Q: The target is the bacterial divalent-cation tolerance protein CutA: MAKKITIDTKTKYQLVLCTCPDEEIAINIAENIVAQRVAACVNVLPSVYSIYHWQDNVESAKETMILIKTTQEKYSALEKVISSLHPYEVPEVIALNIDNGLPEYLKWIGNSIN

The starting nanobody, numbered sequentially like the target, is: QVQLVESGGGLVQAGGSLRLSCAASGFTISNAGMRWYRQAPGKEREWVAAIKGESGKKYYADSVKGRFTISRDNAKNTVYLQMNSLKPEDTAVYYCNVVIELTPRRLDMYWGQGTQVTVSA

Co-folded model of the target and the binder:
Amino acid sequence: MAKKITIDTKTKYQLVLCTCPDEEIAINIAENIVAQRVAACVNVLPSVYSIYHWQDNVESAKETMILIKTTQEKYSALEKVISSLHPYEVPEVIALNIDNGLPEYLKWIGNSIN
Amino acid sequence: QVQLVESGGGLVQAGGSLRLSCAASGFTISNAGMRWYRQAPGKEREWVAAIKGESGKKYYADSVKGRFTISRDNAKNTVYLQMNSLKPEDTAVYYCNVVIELTPRRLDMYWGQGTQVTVSA
């Protein structure tokens, strides 16, 4: 019996960070991206302070952060949904690769968005 | 100050068309994110369409893609929602919403008072 050659394809899981103006908007985005299966799960962190430069001043804003679990394959679709719903012209959307995780949890992420 | 006045709603038969207008004052629409939402009786308000201020990029909810078109007329400071192939499910009060960025991470948000759209079978 001929030996089967298997090409190892590995799902790349991602944690995506996105800041929102407030909790109401954050929850709306979170519900939509989960419902559309471009994210498996979203944590909503209700209070963060963003410190940044604007017009030669250090500015601050109180915002809500969401932590999004997804895959690299879904990232572009996820970003598009966020952009459509997010009130900022240029929202913060940053993806980080997940190097390790509980295998059954990672598999659950993949199954939730396929 | 900032004001949004929606108009163009009404009663229409299924398959028909309506064009909603949102006349803005107190700001320049080309510098602001403009959005349409709708709320059917007994349901939560839902997003319908958006146009970004600087880029002019347009976005639509899946339920209206191919049927609704958002546009703007900068000379009239007015945003439009052209609604074609209307269905009874499109019956709702439609709201215009504006986002004015104070900084890249701070905004003011304003809502119009709404215009009723009723689609009969």

A: Every structure and binding outcome here is computed, not measured.

Q: What does S55H+P104F do to the nanobody?

A: Predicted binding is far weaker. Originally, S55 in CDR2 hydrogen-bonds to target E89, and P104 in CDR3 rests against target W54. The variant has no reliable placement, so the blame cannot be divided.

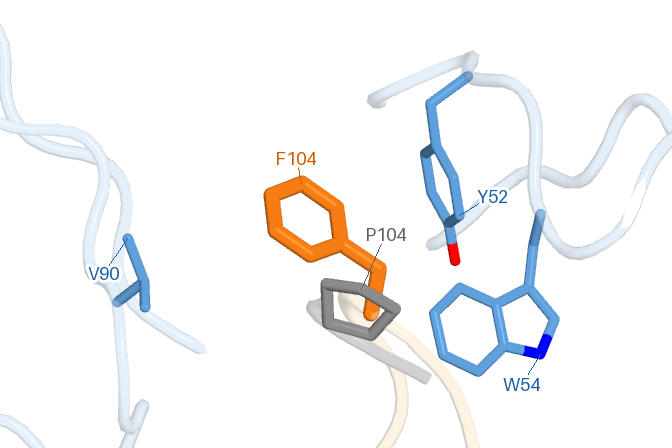
P104F near target Y52, W54 and V90, with the old side chain gray, the new one orange and target residues blue. Dashes in these pictures mark polar contacts in a single prediction; the text counts only contacts that most of the models share.

Q: What about V99I in CDR3?

A: It comes out far behind in the prediction. V99 sits against target P87. Isoleucine adds just one carbon, yet the complex becomes uncertain, leaving no contacts to explain why.

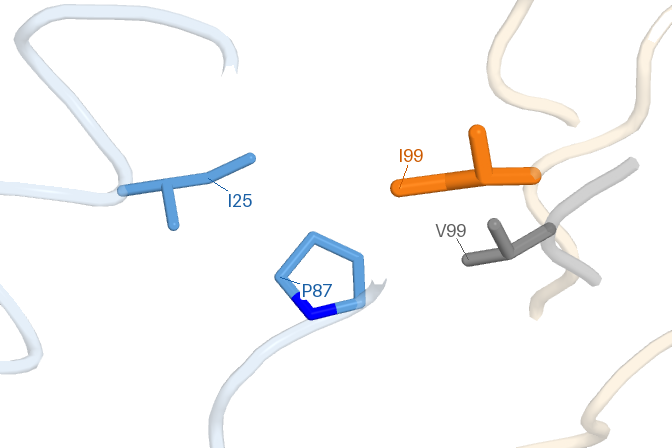
V99I overlaid on the earlier pose, near target I25 and P87.

Q: And E54I+V99I?

A: Predicted affinity increases, making this the incumbent. I99 lies against target P87 as valine does. I54 keeps the backbone hydrogen bond and packing with target E89, but removes a negative charge beside it. Since V99I alone fares badly, E54I makes the difference here, probably by relieving repulsion.

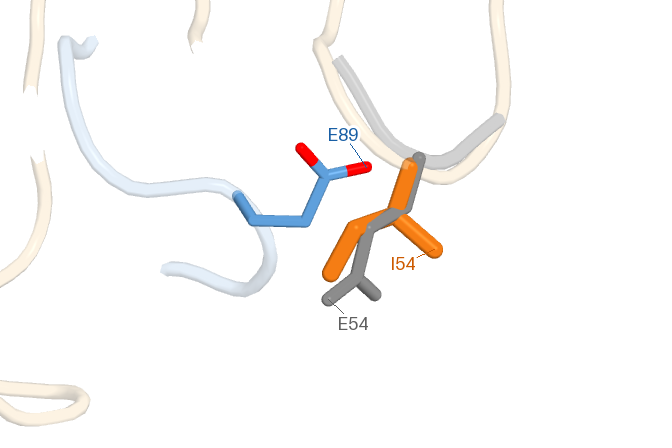
E54I beside target E89.

Q: Building on that, how does G53S+L102V fare?

A: Predicted binding is weaker. S53 keeps glycine's backbone hydrogen bond to target E89 and adds another bond to it, while binder position 102 only grazes target W54 either way. These contacts don't explain the decline.

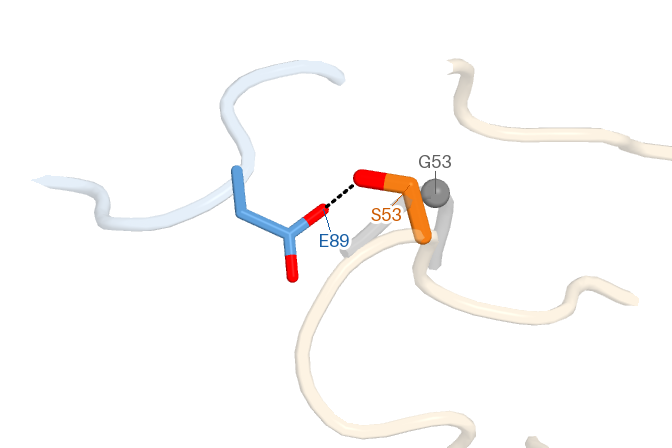
G53S next to target E89.

Q: What happens with P104N?

A: Predicted affinity decreases sharply, and the nanobody cannot be placed with confidence. Proline's ring lies against target W54 and restricts the loop's backbone; a flexible, polar asparagine may serve neither purpose.

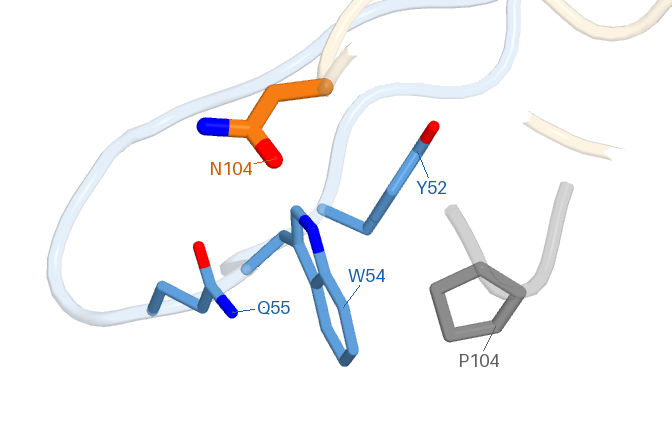
P104N superimposed on the earlier pose, with target Y52, W54 and Q55.

Q: How about R105K+D108I?

A: The pair is predicted to weaken binding greatly. R105 forms salt bridges with target E63 and E92, hydrogen-bonds to T19 and Y88, and leans on Y52. Lysine holds no lasting contact, nor does either residue at 108, and binder S55 and R106 lose contacts too. Charge alone seems unable to replace arginine's broad, flat hydrogen-bonding group.

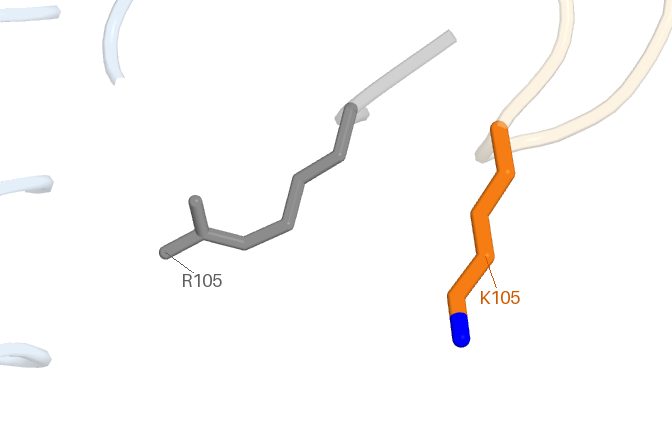
R105K with the old binder overlaid on the new pose and no target residue near enough to draw.

Q: What does S55K+Y59R give?

A: Much lower predicted affinity, with no dependable pose. In the incumbent, S55 bonds to target E89 and Y59 covers the target's helical S83 and S84. Long cationic side chains may fit these spots poorly, though either mutation could be responsible.

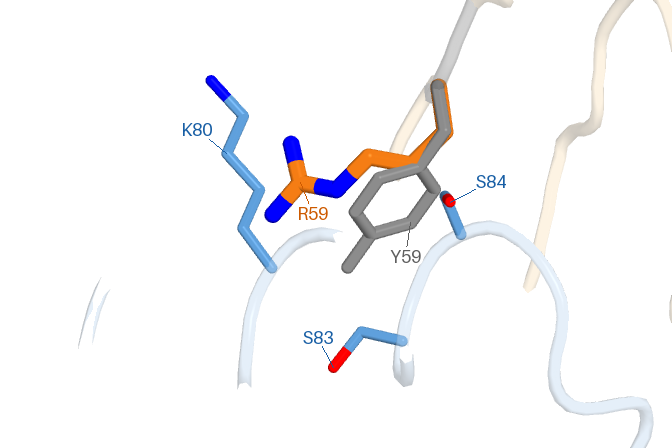
Y59R placed on the earlier pose, near target K80, S83 and S84.

Q: And I54L+R106E?

A: This trial comes out behind in the prediction. L54 retains the contacts with target E89, and E106 meets target A61 just as arginine does. A new acid near target E59, R106's salt-bridge partner in the starting design, may be unfavorable, but leucine's shape could also matter.

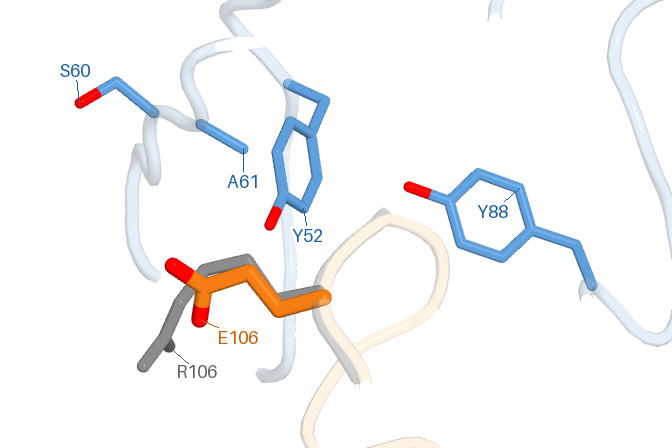
R106E among target Y52, S60, A61 and Y88.

Q: What follows from L107I+M109E?

A: Predicted binding is about the same, so the incumbent stays. I107 occupies leucine's place against target P21, P87 and Y88. E109 gives up methionine's faint contact with target I25 and P87, while binder R105 gains contact with target S50.

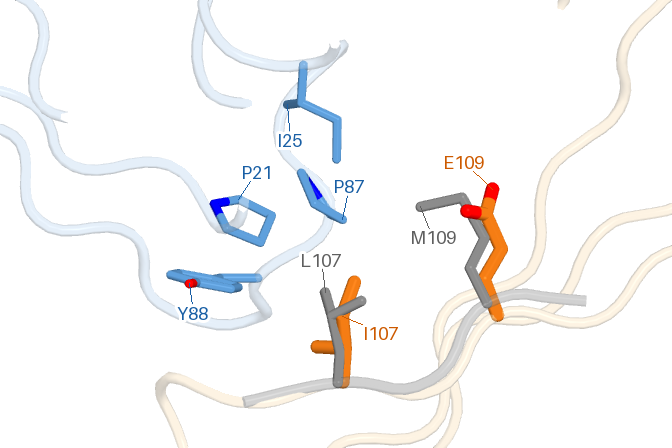
L107I+M109E with target P21, I25, P87 and Y88.

Q: What about I99L+P104L?

A: Predicted binding is much weaker, and no trustworthy pose emerges. The mutations alter the residues lying against target P87 and W54. Both remain nonpolar, so shape or loop rigidity probably matters, though their effects cannot be separated.

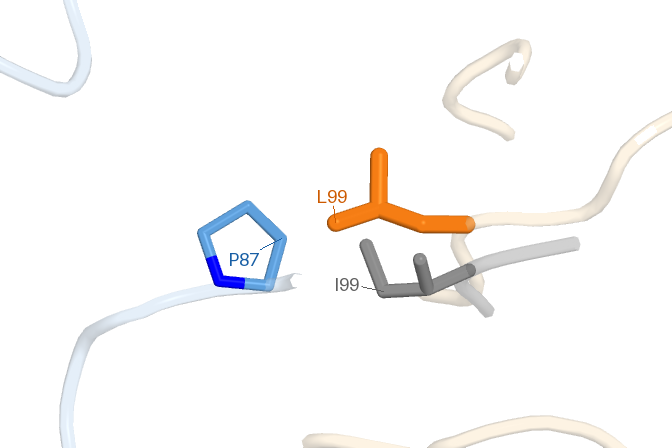
I99L superimposed on the earlier pose, beside target P87.

Q: How does G53N do?

A: Predicted affinity is lower, although the backbone hydrogen bond to target E89 survives. Both variants with a side chain here fall behind, suggesting that the loop benefits from glycine's small size or backbone freedom.

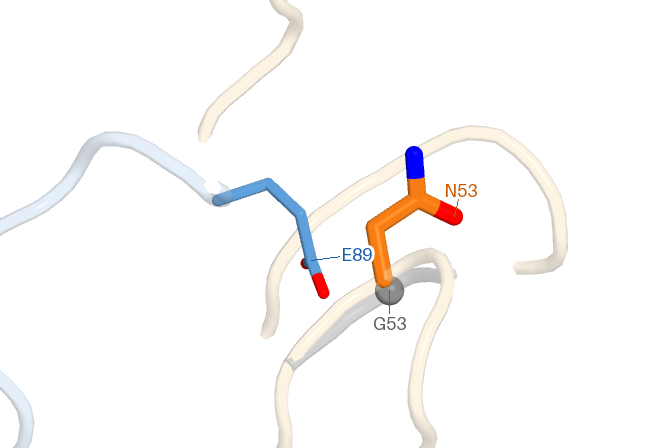
G53N beside target E89.

Q: And L107I alone?

A: It is predicted to strengthen binding and joins E54I+V99I in the incumbent. I107 touches the same target P21, P87 and Y88, and binder R105 now also packs against Y88. Branching nearer the backbone may suit this nonpolar patch. The comparison suggests that M109E cancels the benefit in the earlier pairing.

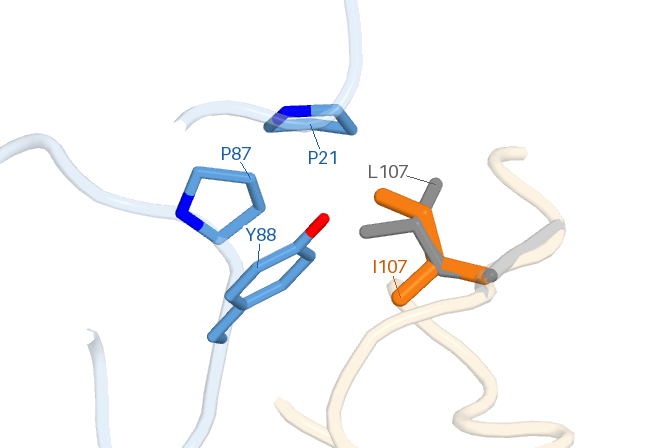
L107I against target P21, P87 and Y88.

Q: What does K58T+D108I change?

A: Predicted affinity is essentially unchanged, and neither mutation is kept. Neither position engages the target steadily, before or after. This points to R105K as the likelier cause of the loss with R105K+D108I.

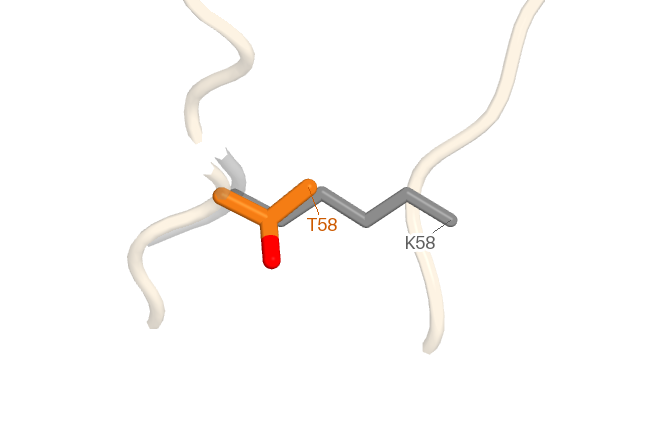
K58T, with no target residue close enough to show.

Q: How does T103H turn out?

A: It falls far behind in the prediction. Like threonine, histidine hydrogen-bonds to target Y52 and packs against Y52 and W54, and it adds a bond to target E59. The contacts don't account for the loss; perhaps the larger ring strains the loop.

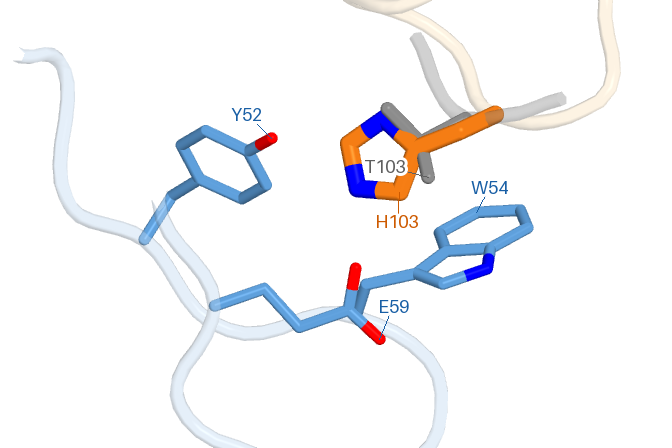
T103H near target Y52, W54 and E59.

Q: And P104N+R105N?

A: Predicted affinity decreases steeply, leaving the placement uncertain. The pair removes both the proline against target W54 and the arginine bridging target E63 and E92. P104N is already damaging alone, so R105N's share is unknown.

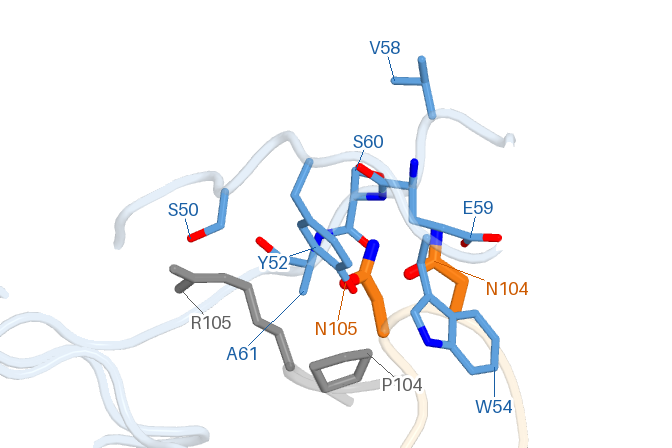
P104N+R105N overlaid on the earlier pose, with target S50, Y52, W54, E59 and neighbors.

Q: What about I54F+Y59V?

A: Predicted binding is weaker. F54 preserves the contacts with target E89, but V59 only brushes target S84, whereas tyrosine covers S83 and S84. Binder S55 and E101 lose their hydrogen bonds to target E89, though binder M109 gains packing against target P87. Valine may be too short, or phenylalanine may shift CDR2.

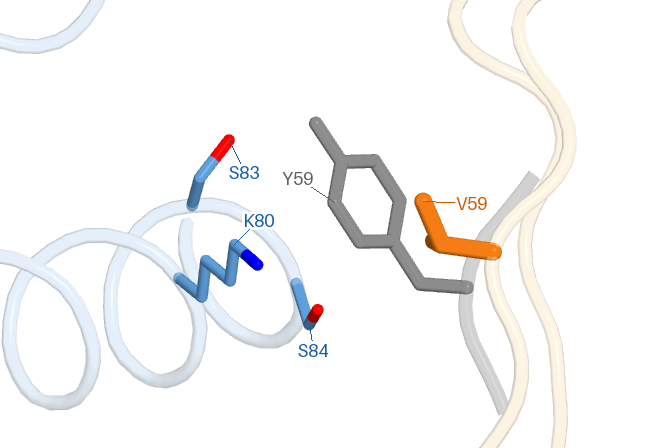
Y59V near target K80, S83 and S84.

Q: Which design is best overall?

A: The one carrying E54I+V99I+L107I, with a confidently modelled interface and far stronger predicted binding than the start: QVQLVESGGGLVQAGGSLRLSCAASGFTISNAGMRWYRQAPGKEREWVAAIKGISGKKYYADSVKGRFTISRDNAKNTVYLQMNSLKPEDTAVYYCNVIIELTPRRIDMYWGQGTQVTVSA

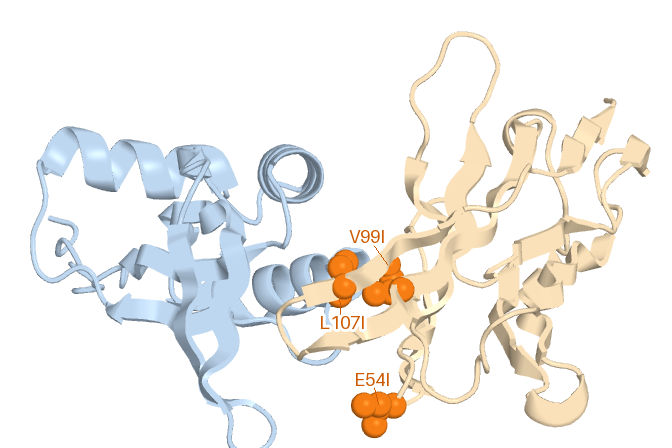
The final complex, with the target pale blue, the binder pale orange and changed side chains as orange spheres.

Q: What does this target want from a binder?

A: The predictions favor a CDR2 built around target E89: glycine at 53, isoleucine rather than an acid at 54, and a hydrogen-bonding serine at 55. Binder K52, R35 and E101 bond to the target backbone between S83 and E89, while the binder's aromatic W47 and Y59 cover the helix there.

In CDR3, they favor compact T103 and rigid P104 against target W54, arginine at 105 for target E63 and E92, and R106 near target E59. Isoleucine at 107 suits the patch around target P87; I99 also sits there, but is supported only alongside E54I.

They argue against replacing binder G53, P104 or R105, putting histidine at 103, or placing acids near the target's glutamates. An extra hydrogen bond alone does not promise higher predicted affinity.